# Fitting a two-helix minibinder to ATP synthase subunit F

A binder for this site on A-type ATP synthase subunit F, from Haloferax volcanii, faced a mixed chemical problem. It had to cover nonpolar side chains spread across helices and strands while accommodating charged residues and loop backbone, which are costly to take out of water without a partner.

Target sequence: MSQEIAVIGSPDFTTGFRLAGVRKFENVPDEAKDDELDEAVTRTLEDEDVGIIVMHEDDLDHLSRNARQSVERSIEPTLVTLGGSGGASGLRDQIKRAIGIDLMDE

Starting binder, 67 residues: MVERLYRIIDRMDKKLARFDKLNKQAAKGGSDKIAEEVAVIIAEFLEDYSEYQRLIEKVIAIRAANN

Backbone model:
Amino acid sequence: MSQEIAVIGSPDFTTGFRLAGVRKFENVPDEAKDDELDEAVTRTLEDEDVGIIVMHEDDLDHLSRNARQSVERSIEPTLVTLGGSGGASGLRDQIKRAIGIDLMDE
Amino acid sequence: MVERLYRIIDRMDKKLARFDKLNKQAAKGGSDKIAEEVAVIIAEFLEDYSEYQRLIEKVIAIRAANN
């Protein structure tokens, strides 16, 4: 079972996580996000060691529609966002899937 | 056991919100103290995530055994 956290974003965003001991990062500067963020997300989704992807909610707007849907729908790794309406909603979805009861209604 | 999972996530959400606030202050020219507080909040968030993962694995295992 993978437990590592991967952080995707600008260096200003990722630095605090590195100081706290996170080891997996995709540093994508603001000017490169439209060109590089899709691949960074896709690479991280394919990393079997990653359990959580942390991104700023505003960065999702730089993803292609397919990449955004993939990261938002992913169960493992699950997306946790920072920013206004962000949070750990993906973990709540994991609970629903783990108990199995709500999957019949969805 | 499921109630404990939701309580862990609530603690994680609070730490994310506090991190976001402190991180904005650090970006405006924060002190070494603010940078240390950011690192502490992230470390506590990571500990909560580890607790969550251990508990969710137990929930999955119990559900699988009952099916």
């Amino acid at each position: 079972m993978s437990q590592e956290i991967a952080v995707i974003g600008s260096p200003d965003f990722t630095t605090g996580f590195r100081l706290a001991g996170v080891r997996k990062f995709e540093n994508v500067p603001d000017e490169a996000k439209d060109d590089e963020l899709d691949e960074a997300v896709t690479r991280t989704l394919e990393d079997e060691d990653v359990g959580i992807i942390v991104m700023h909610e505003d960065d999702l707007d730089h993803l292609s529609r397919n990449a955004r849907q993939s990261v938002e729908r992913s169960i493992e790794p699950t997306l946790v966002t920072l920013g206004g309406s962000g949070g750990a909603s993906g973990l709540r979805d994991q609970i629903k899937r783990a108990i199995g009861i709500d999957l019949m209604d969805e | 056991m499921v109630e404990r999972l939701y309580r862990i996530i609530d603690r994680m959400d609070k730490k994310l919100a506090r991190f976001d606030k402190l991180n904005k202050q650090a970006a405006k020219g924060g002190s070494d103290k603010i940078a240390e507080e950011v690192a502490v909040i992230i470390a506590e968030f990571l500990e909560d995530y580890s607790e969550y993962q251990r508990l969710i694995e137990k929930v999955i295992a119990i559900r699988a055994a009952n099916n």

Every structure and binding outcome here was computed rather than measured. In the starting model, the binder's first helix ran from the target's I95, R92 and L91 toward its L82 and F17. The second ran back from the target's A20, across its strand residues I5 and I52, to its A98 and I99. Each round altered the current lead, initially the starting design.

## Along the target's C-terminal helix

Round 1 combined L5A, A43S and I60K, and the prediction was a probable wash. Alanine at binder position 5 still rested on target I95, and serine at 43, like the alanine before it, only grazed target A20. Position 60 traded nonpolar contact with target A98 for a salt bridge to target E76. The changes may have been individually harmless or may have cancelled out, and none was kept.

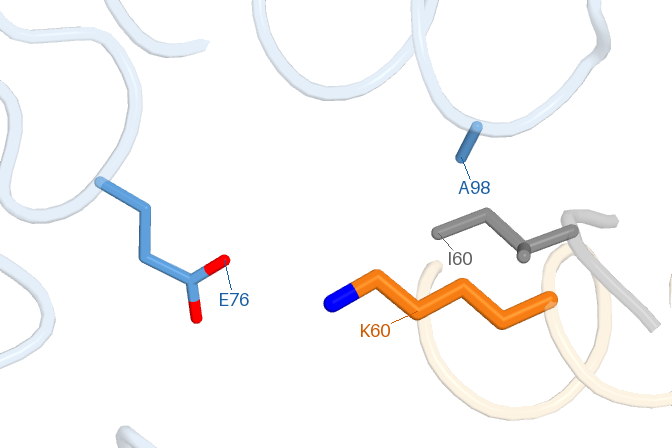
I60K beside target E76 and A98, with the old side chain in gray, the new one in orange and target residues in blue. These views use one predicted model apiece and draw its polar contacts as dashes; the description keeps to bonds found in a majority of the models.

In round 2, the D13N variant looked like neither a better nor a worse binder in the model. In the first helix, aspartate had formed a salt bridge with target R92 and a hydrogen bond to the backbone of target A88. Neutral asparagine kept only the hydrogen bond. The charge therefore seemed dispensable, perhaps because binder D10 also paired with that arginine. The lead kept D13.

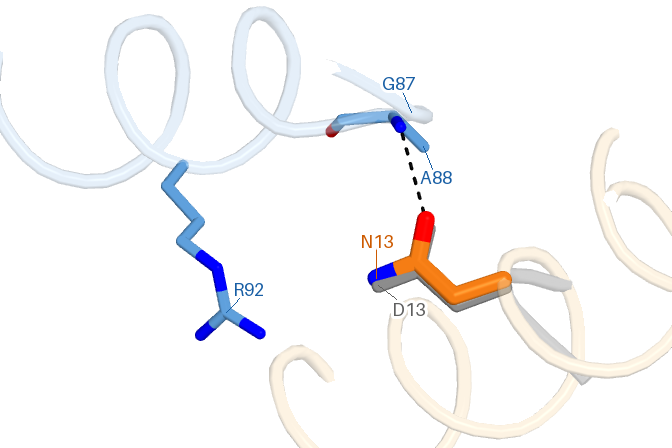
D13N with target G87, A88 and R92.

Round 3 tried M12I, and predicted engagement was comparable to that of the current lead. Methionine in the first helix had lain against target L91, whereas the shorter, branched isoleucine only brushed target L91 and A88. A new hydrogen bond from binder D13 to the backbone of target G87 may have offset the looser fit. Methionine stayed.

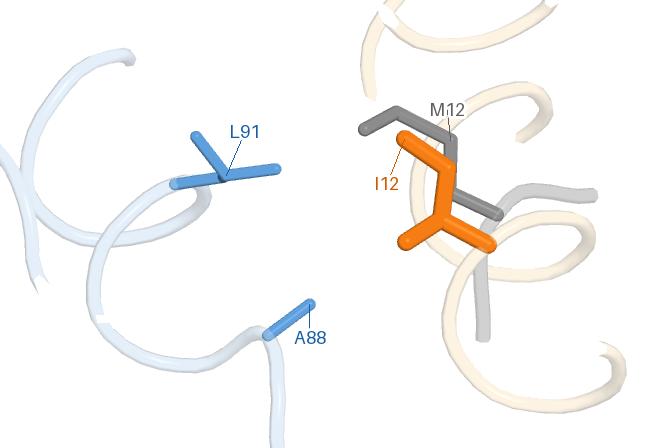
M12I with target A88 and L91.

Round 4 introduced L5K, and the variant was predicted to bind worse. Leucine near the start of the first helix had covered target I95, but with lysine the binder could not be placed reliably. Since alanine had been tolerated there in round 1, a charge beside a nonpolar patch was a likelier cause than the loss of leucine itself. The change was dropped.

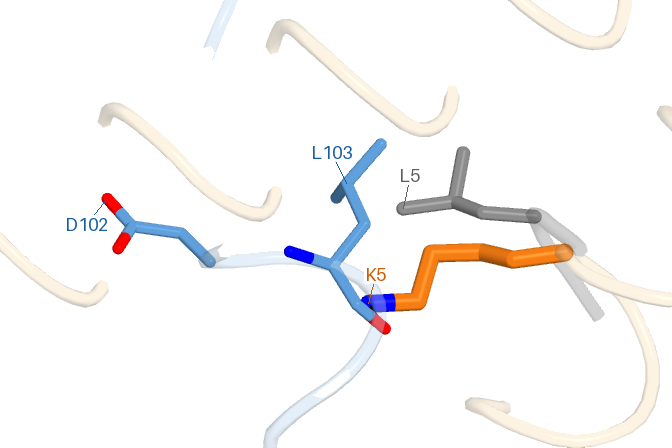
L5K with target D102 and L103, the earlier binder overlaid on the new pose.

In round 5, the computed effect of I56L on binding was positive. Isoleucine in the second helix had pressed against target I95 and A98, while leucine made only glancing contact with target Q94 and A98. Elsewhere, binder D13 gained contacts with target G86 and G87, but these had also appeared in round 3 without benefit. The contacts did not explain the gain, although leucine generally suits a helix better. I56L entered the lead.

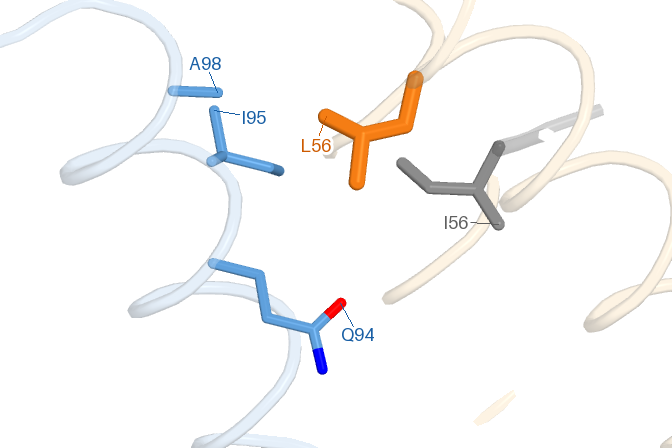
I56L with target Q94, I95 and A98.

## The central strands and the glycine-rich loop

Under I9V, F45L and Y49A, in round 6, the interface was expected to become much stronger. Valine at binder position 9 kept target L91 and R92 and exchanged target I95 for A88. In the second helix, F45 had leaned on target V80, whereas leucine only skimmed target I52. Binder Y49 had reached target I52, T78 and L91, and alanine retained just I52.

All three side chains shrank, and binder I42 and L46 gained contact with target I5 and E4, respectively. Less bulk may have let the helices settle better against the strands, though no single change could be credited. All three were carried forward.

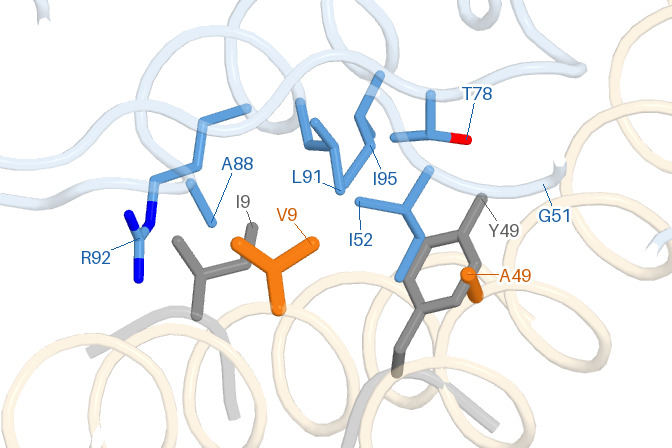
I9V and Y49A with target I52, T78, A88, L91, R92 and I95.

Round 7 brought D13L, L16A and A49L, and the prediction was a severe impairment. Leucine at binder position 13 gave up hydrogen bonds to the backbone of target G87 and A88, along with the salt bridge to target R92. Binder L16 had nestled among target V80, L82, G87 and A88, while alanine scarcely reached L82. Leucine at 49 added contact with target I5, and the binder shifted as a whole. Lost loop bonds, a cavity and renewed bulk were all plausible causes. The set was discarded.

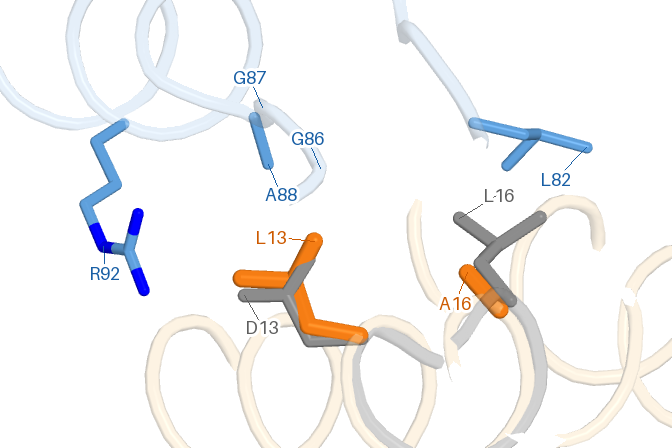
D13L and L16A with target L82, G86, G87, A88 and R92, the earlier binder overlaid on the new pose.

## The flanking helices

In round 8, the variant with M12S, L56N and R63I was modelled as a far worse binder than the current lead. Binder M12 had contacted target L91, binder L56 had by then settled on target I75 and A98, and binder R63 had lain along target I99. No dependable arrangement emerged for the variant, so its contacts could not be read. Making two nonpolar contact residues polar may have caused the loss, but neither change was tested alone. The lead stood.

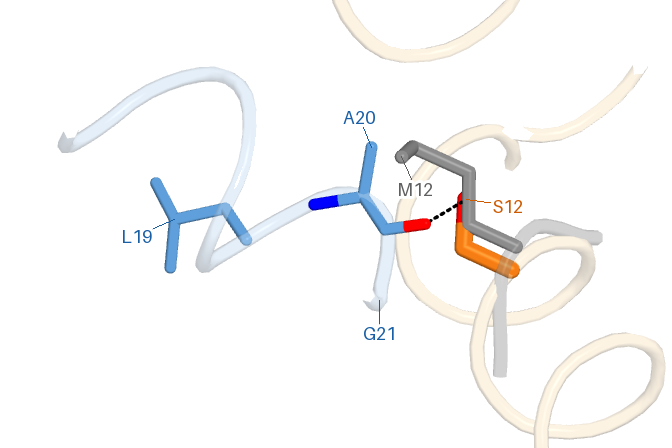
M12S with target L19, A20 and G21, the earlier binder overlaid on the new pose.

Round 9 tested V38W, and predicted engagement fell relative to the current lead. Valine in the second helix had touched target A20, and tryptophan reached both A20 and G16 of the target. The added contact did not account for the result, though a large, rigid ring may have been awkward to seat so near the target's helix backbone. Valine was retained.

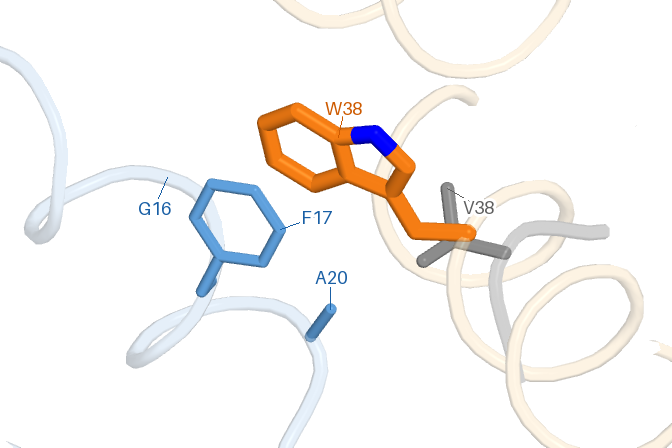
V38W with target G16, F17 and A20.

With R63M, in round 10, the design was predicted to bind no differently. Near the end of the second helix, methionine lay against target I99 as arginine had. This suggested that the nonpolar stem of arginine supplied that contact, which another long, flexible chain could match. The lead kept R63.

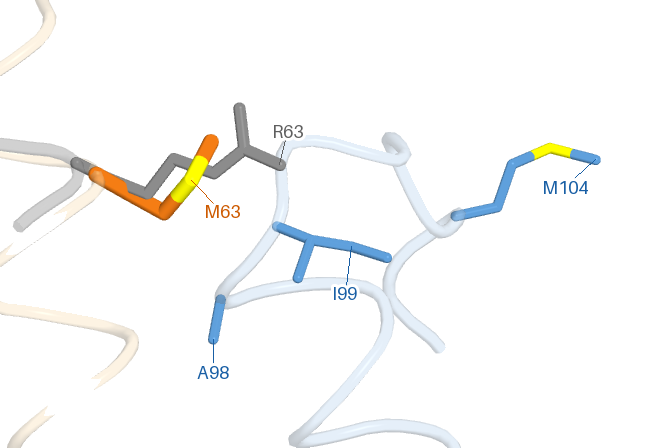
R63M with target A98, I99 and M104.

## Around target L82 and F17

Round 11 made D20T, which the model marked as a probable impairment. Aspartate in the first helix had sat against target L82, which threonine hardly met. Binder L16 also lost target L82, and binder D13 lost its hydrogen bond to the backbone of target G87. Threonine branches close to the backbone and may have disturbed the seating of this helix, despite new contacts along the second. It was not adopted.

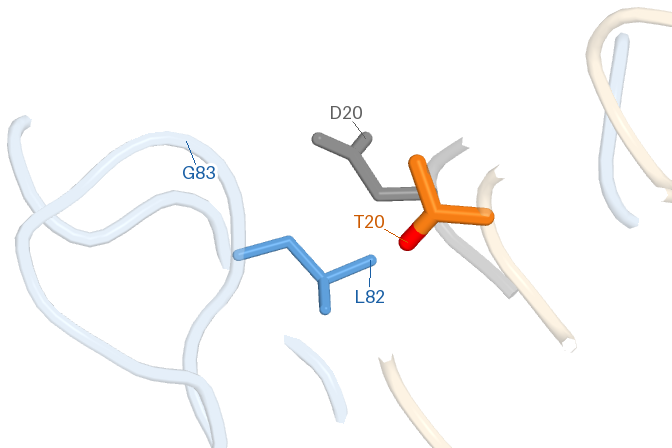
D20T with target L82 and G83.

In round 12, the F19L variant looked like a far better binder than the current lead in the prediction. Phenylalanine in the first helix had contacted target F17, while leucine spanned target F17 and L82. Binder N23 gained a hydrogen bond to the backbone of target F13, and binder I42 picked up target F17. The smaller nonpolar side chain apparently fitted this patch better and let its neighbors engage. F19L joined the lead.

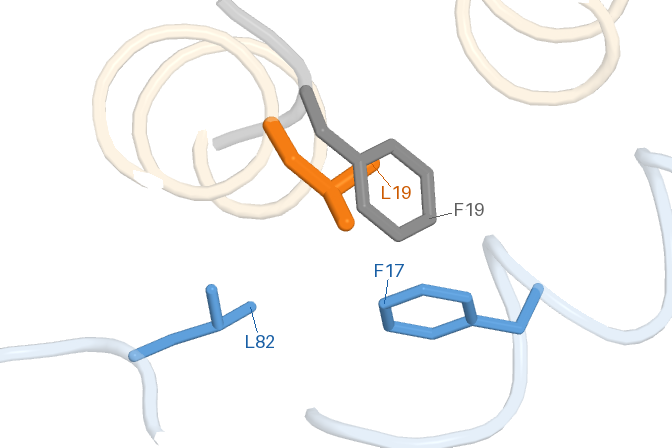
F19L with target F17 and L82.

Round 13 combined D13E, N23F and R63H, and their computed effect on binding was negative. Glutamate at binder position 13 preserved the loop hydrogen bonds and the salt bridge to target R92. Phenylalanine at 23 spread over target G16, F17 and L82 but forfeited the hydrogen bond to target F13. Binder R63, which in this lead contacted target I99 and formed a salt bridge with target D102, gave way to a histidine that hydrogen-bonded to D102 and left I99. This round alone could not apportion the loss, and nothing was kept.

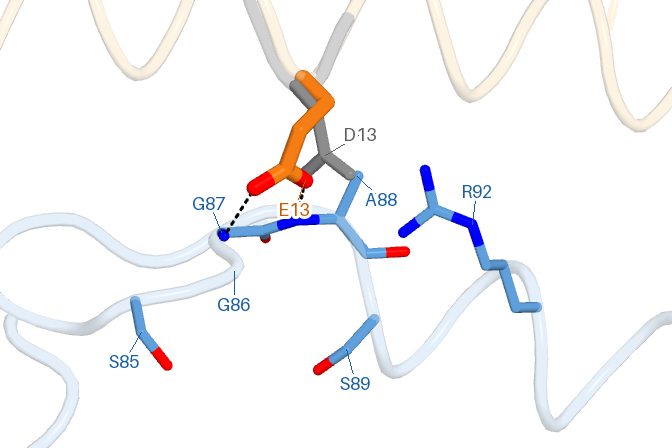
D13E with target S85, G86, G87, A88, S89 and R92.

Under N23F alone, in round 14, the interface was expected to become weaker. The ring again touched target G16, F17 and L82 at the cost of the bond to the backbone of target F13. As before, binder L19 lost target F17, and binder E57 came near the like-charged target E76. N23F was thus sufficient for a predicted loss, probably because extra nonpolar contact did not repay the missing hydrogen bond and disturbed neighbors. Asparagine stayed.

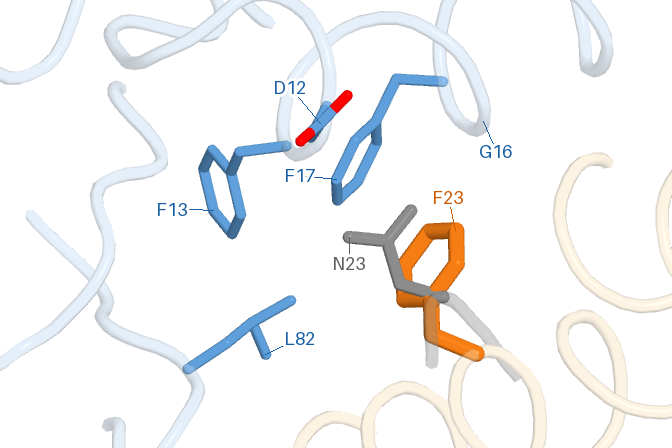
N23F with target D12, F13, G16, F17 and L82.

## The whole interface

The best design overall came from round 12 and carried I9V, F19L, F45L, Y49A and I56L. It was predicted to bind far better than the start, with a confidently modelled interface.

Final binder: MVERLYRIVDRMDKKLARLDKLNKQAAKGGSDKIAEEVAVIIAELLEDASEYQRLLEKVIAIRAANN

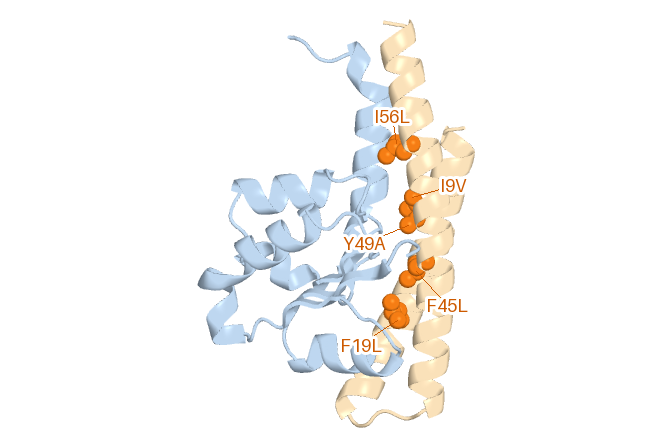
The final complex, with the target in pale blue, the binder in pale orange and side chains that differ from the start as orange spheres.

The predictions favored a nonpolar face built from modestly sized side chains. On the binder, that meant L5 against target I95, M12 against target L91, L16 against target V80 and L82, L19 across target F17 and L82, and leucine at 56 beside target I75. The smaller V9, L45 and A49 of the binder were favored as a group.

They also favored polar side chains where the target offered backbone: binder N23 at target F13, and a hydrogen-bonding residue at binder position 13 beside the loop at target A88. Aspartate was preferred to threonine at binder position 20, while the charges at 13 and 63 seemed optional in the leads where each was removed alone.

The changes to avoid, by these predictions, were lysine at binder position 5 and large aromatic rings at 23 or 38. Less certainly, since they came in combinations, the same applied to polar residues at 12 and 56 and to the trio of leucine at 13, alanine at 16 and leucine at 49.